Changing an antibody Fv at its interface with RadC

Target, the gammaproteobacterial DNA repair protein RadC (possibly just one domain): MKLKALPRDEMPREKLVKFGPQSLSDAELLAIFLRTGIKGTNVVMLARHILAEFGTLRSLFAASEHEFCQTKGLGVAKYVQLQATVEMSRRFISRKIRAW

Starting Fv: VH: EVQLQESGPSLVKPSQTLSLTCSVTGDSNNDGRSSWIRKFPGNKLEYMGYITGEGNIFYHPSLKSRISITRDTSKNQYYLQLNSVTTEDTATYYCARGLMRYWGQGTSVTVSS VL: DIVLTQSPATLSVTPGDSVSLSCRASQSVSIFFHWYQQKSHESPRLLIKYGDQLSSGIPSRFSGSGSGTDFTLSINSVETEDFGMYFCQQLGSDPYTFGGGTKLEIK

The site centred on RadC's helical stretch from Met45 to Phe54, with loops and neighbouring helices around it. At the start, VH covered Ala52 to Thr56 and Ser59, while VL reached His49, the loop around Thr41, Gln70 and Lys72.

Every structure and outcome here is a computer prediction, and none was measured at the bench. Numbering runs sequentially along each chain, residues without a VH or VL label are RadC's, and "the parent" means the best design up to that point.

For VH Gly53→Ala + VL Ser30→Glu, the model expected binding to rise. VH Gly53 had no lasting contact, whereas alanine grazed Thr56. VL Ser30 had hydrogen-bonded to the Gly40 backbone, and the longer glutamate bonded to Thr41 instead. VH Asn30 and VH Asp31 also gained bonds to the backbone of Glu53 and Phe54, respectively. Either change could have been responsible, and both were carried forward.

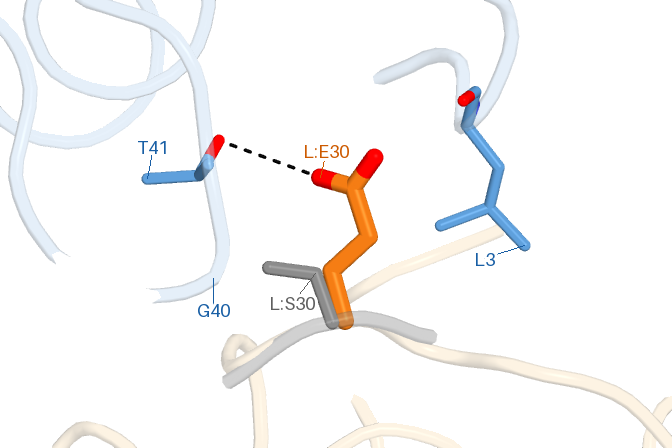
VL Ser30→Glu beside Leu3, Gly40 and Thr41, with the old side chain gray, the new one orange and target residues blue. Only one of the repeated predictions is pictured each time, with dashes for its possible hydrogen bonds; only those that persist from model to model count as bonds in the text.

Versus the parent, VH Gly32→Pro was predicted to bind worse. The glycine had shared a backbone hydrogen bond with Phe54, and the variant could not be placed with confidence. Proline lacks an amide hydrogen and restricts the backbone, so it may have distorted this part of CDR-H1.

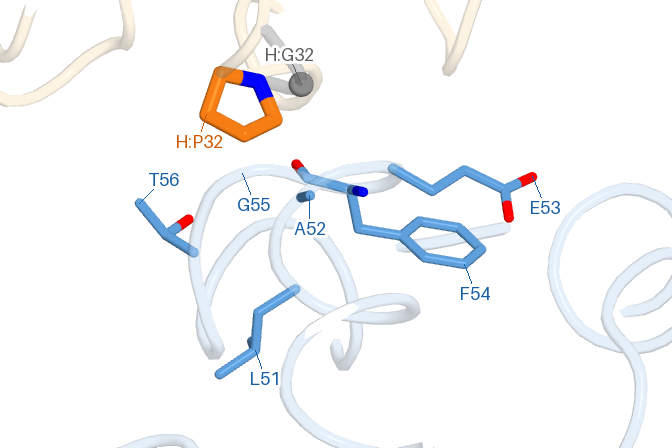
VH Gly32→Pro laid onto the parent's pose, beside target residues Leu51 to Thr56.

The computed affinity with VH Leu99→Pro + VL Phe32→Val trailed the parent's by a wide margin. VH Leu99 had rested against Ala52 and Glu53, and VL Phe32 against Thr41, Met45 and His49. No reliable pose remained. Both replacements were smaller and probably left the central helix poorly covered, though their effects could not be separated.

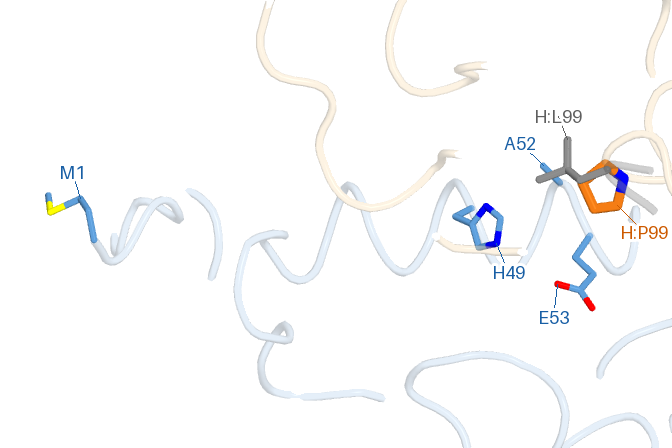
VH Leu99→Pro with Met1, His49, Ala52 and Glu53.

With VL Ser56→Gly, predicted affinity stayed put. Serine had only brushed His66 and Gln70, and glycine still brushed Gln70. This edge position apparently contributed little, and the parent was kept.

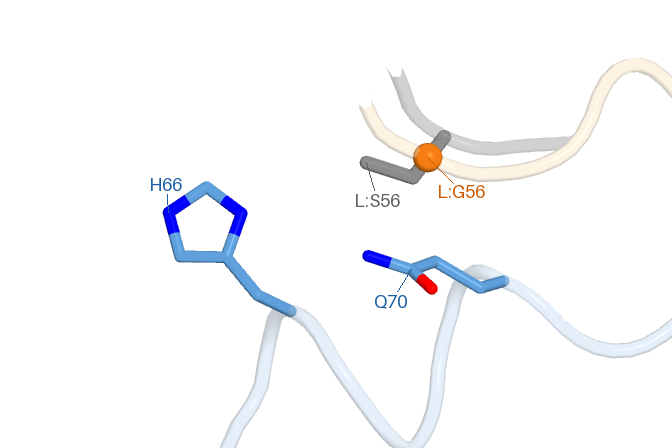
VL Ser56→Gly near His66 and Gln70.

For VH Asp31→Gly + VL Phe32→Met, the model expected binding to fall sharply. The aspartate had hydrogen-bonded to Thr56 and Ser59, lain against Gly55 and Thr56, and made a backbone bond with Phe54. Glycine has no side chain to accept those hydroxyls' hydrogen bonds, and methionine lacks the flat ring that VL Phe32 had laid against Thr41, Met45 and His49. Either loss might explain why the model found no convincing arrangement.

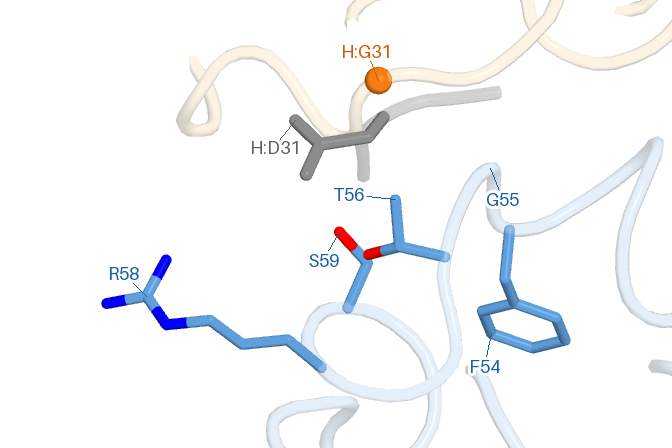
VH Asp31→Gly with Phe54, Gly55, Thr56, Arg58 and Ser59.

Compared with the parent, VL Glu30→Gln + VL Ser93→Leu was predicted to bind about equally well. Glutamine kept the hydrogen bond to Thr41, suggesting that reach and polarity mattered more there than charge. Neither residue at VL 93 made steady contact, and neither change was kept.

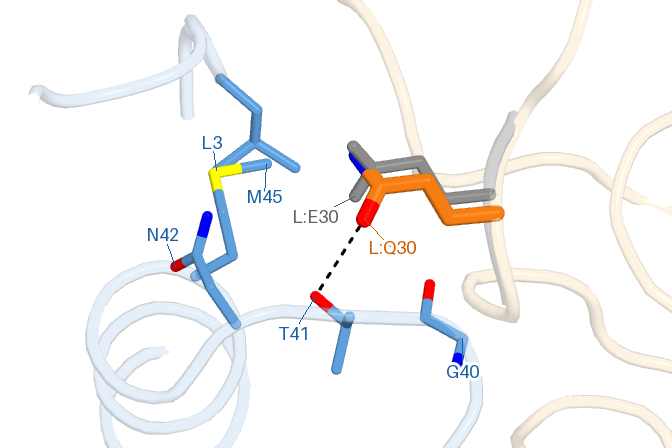
VL Glu30→Gln with Leu3, Gly40, Thr41, Asn42 and Met45.

The modelled affinity with VL Ile31→Gln + VL Tyr50→His fell far short of the parent's. VL Ile31 had nestled against Ile38, Gly40 and Thr41, while VL Tyr50 had lain against His49 and Lys72 and hydrogen-bonded to Glu53. The variant's placement was uncertain. Glutamine may have been too polar beside Ile38, or histidine too short to do the tyrosine's work.

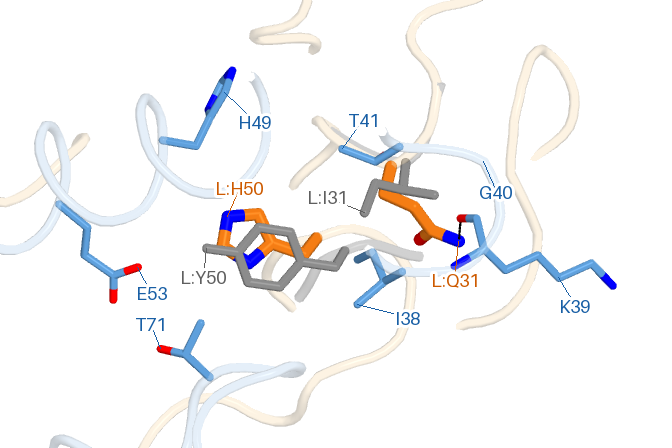
VL Tyr50→His + VL Ile31→Gln with Ile38 to Thr41, His49, Glu53 and Thr71.

Given VL Ser93→Asp, affinity was expected to stay about where it was. Unlike serine, aspartate just reached Met1 and Lys2, and VL Glu30 and VL Phe32 picked up contact with Leu3. These additions at the N-terminus brought no clear benefit, so the parent stood.

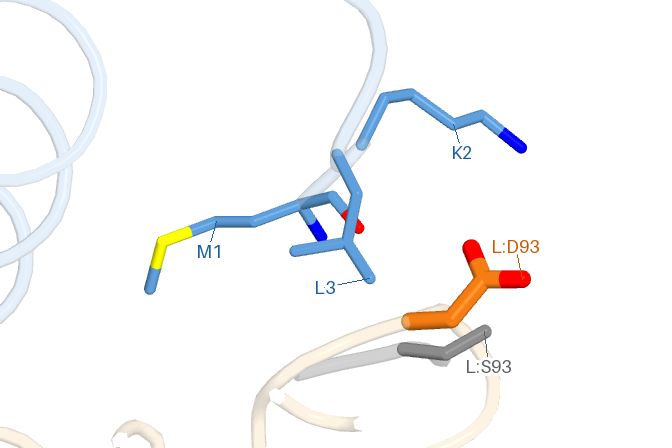
VL Ser93→Asp beside Met1, Lys2 and Leu3.

For VL Ile31→Leu, the model expected binding to hold. Leucine still covered Ile38 and Thr41, trading Gly40 for Lys72, so a similar hydrophobic side chain seemed sufficient. Elsewhere, VH Asp31 lost its Gly55 contact and Thr56 hydrogen bond, and VL Tyr50 its bond to Glu53, without evident cost. The change was not adopted.

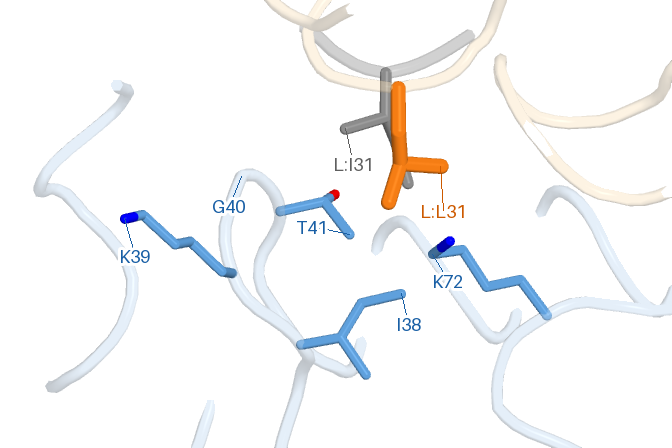
VL Ile31→Leu with Ile38 to Thr41 and Lys72.

Against the parent, VH Asn30→Thr + VL Gly92→Leu came out about even in predicted binding. Threonine gave up the asparagine's bond to the Glu53 backbone, and VH Asp31 again lost its Gly55 contact and Thr56 bond. Leucine lightly touched Met45 and His49, where glycine had made no steady contact. The effects were either small or offsetting, and the parent stayed.

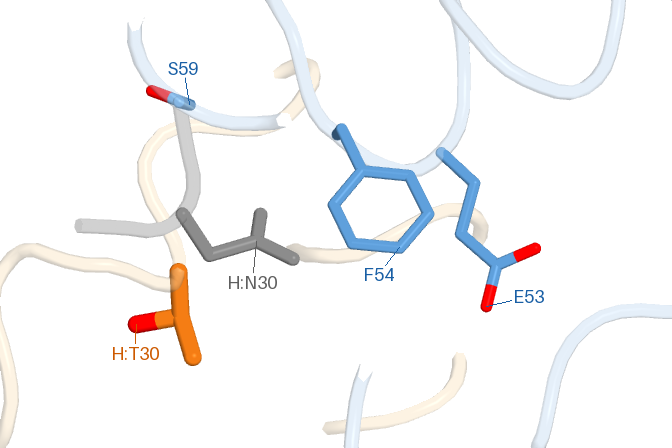
VH Asn30→Thr near Glu53, Phe54 and Ser59.

The computed affinity with VL Glu30→Tyr + VL Asp94→Val was below the parent's, and no trustworthy pose emerged. VL Glu30 had bonded to Thr41, whereas VL Asp94 had no steady partner. A bulky ring may have fitted the Thr41 loop less well than glutamate or glutamine, but the valine could also have contributed.

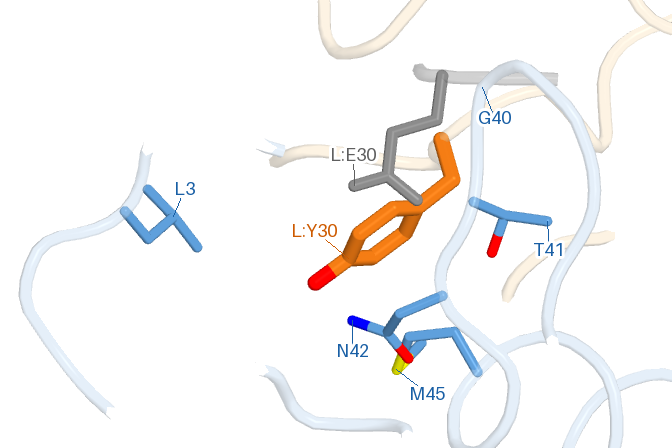
VL Glu30→Tyr with Leu3, Gly40, Thr41, Asn42 and Met45.

With VH Arg33→Glu, predicted affinity increased. Both side chains lay against Ala52, although the arginine's backbone bond to it was absent with glutamate. VH Tyr50 gained a bond to the Met1 backbone, VL Glu30 one to the Asn42 backbone, and VL Phe32 reached Leu46, while VH residues 29 to 31 lost backbone-mediated bonds. Arg48 sits one helical turn from Ala52, so reversing the charge plausibly relieved repulsion, though this model showed no salt bridge there. This design became the parent.

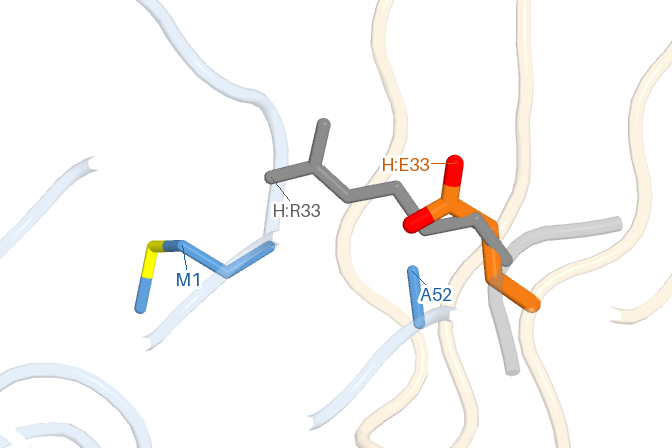
VH Arg33→Glu with Met1 and Ala52, the old binder laid onto the new pose.

For VL Leu91→Lys, the model expected a steep drop in binding. Leucine had pressed against His49 and hydrogen-bonded to it through its own backbone. Lysine left the pose unresolved, perhaps because a long, charged side chain was hard to accommodate in the middle of the interface.

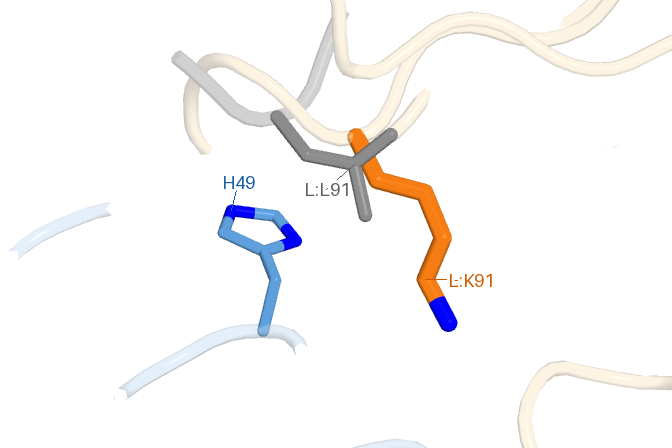
VL Leu91→Lys beside His49.

Relative to the parent, VL Leu91→Tyr was predicted to bind worse. Tyrosine preserved both interactions with His49, and VH residues 29 to 31 regained their backbone-mediated bonds. However, VH Leu99 lost His49, VL Phe32 lost Leu46, and VL Glu30 lost its bond to Asn42. Like lysine, tyrosine is longer than leucine and polar at the tip, which may have disturbed the fit of its neighbours.

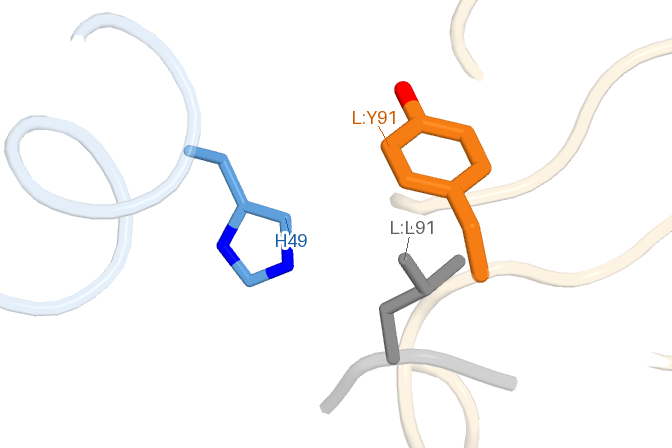
VL Leu91→Tyr beside His49.

The modelled affinity with VL Gln53→Met exceeded the parent's. Glutamine had leaned only on Lys72, whereas methionine spread across Gln70, Thr71 and Lys72, its flexible nonpolar chain probably suiting their carbon-rich parts. VL Lys49 gained a hydrogen bond to the Gln70 backbone and VH Asp31 one to Ser59, while VH Tyr50 lost its bond to Met1. The change was kept.

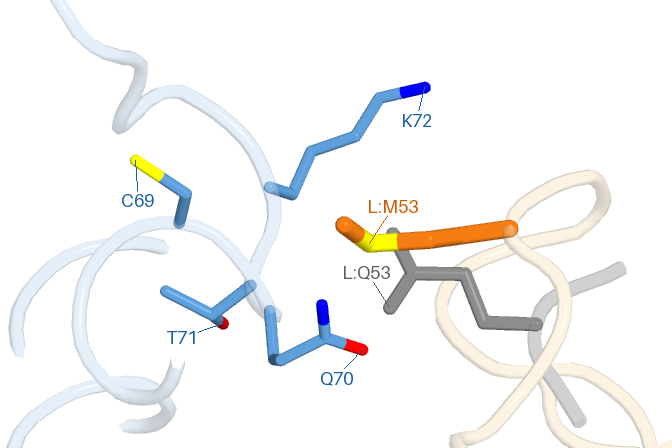
VL Gln53→Met with Cys69, Gln70, Thr71 and Lys72.

The best design overall was therefore VH Arg33→Glu + VH Gly53→Ala + VL Ser30→Glu + VL Gln53→Met. It was predicted to bind far better than the starting Fv, with moderate confidence in the interface. Its model showed salt bridges from VH Glu33 to Arg48, VL Lys49 to Glu53 and VL Asp52 to Lys72, along with a possibly unfavourable approach of VH Glu54 to Asp26.

Final Fv: VH: EVQLQESGPSLVKPSQTLSLTCSVTGDSNNDGESSWIRKFPGNKLEYMGYITAEGNIFYHPSLKSRISITRDTSKNQYYLQLNSVTTEDTATYYCARGLMRYWGQGTSVTVSS VL: DIVLTQSPATLSVTPGDSVSLSCRASQSVEIFFHWYQQKSHESPRLLIKYGDMLSSGIPSRFSGSGSGTDFTLSINSVETEDFGMYFCQQLGSDPYTFGGGTKLEIK

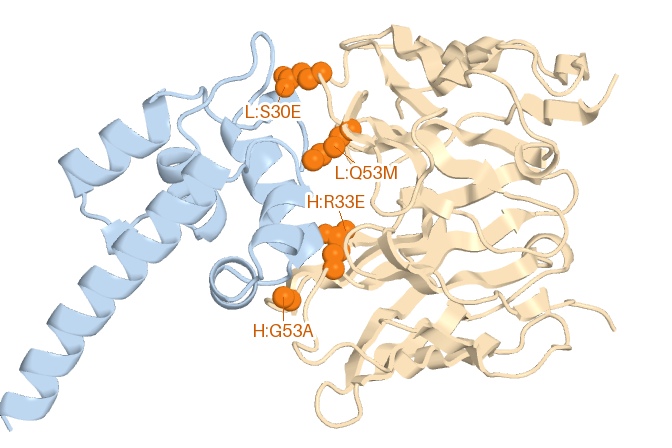
The whole final complex, with the target pale blue, the binder pale orange and side chains that differ from the start as orange spheres.

Taken together, the predictions favoured a nonpolar and aromatic cover over the helix around His49, made of VL Leu91, VL Phe32, VL Tyr50 and VH Leu99, although only VL Leu91 was tested alone. Around it, they favoured an acid at VH 33 near Arg48, methionine at VL 53 against Gln70 to Lys72, and isoleucine or leucine at VL 31. Paired changes also pointed, less firmly, to glutamate or glutamine at VL 30 for Thr41, and aspartate at VH 31 for Thr56 and Ser59. VL 56 and VL 93 tolerated the changes tried but offered no gain. The predictions argued against proline at VH 32 or 99, lysine or tyrosine at VL 91, and shrinking the side chains that covered the central helix.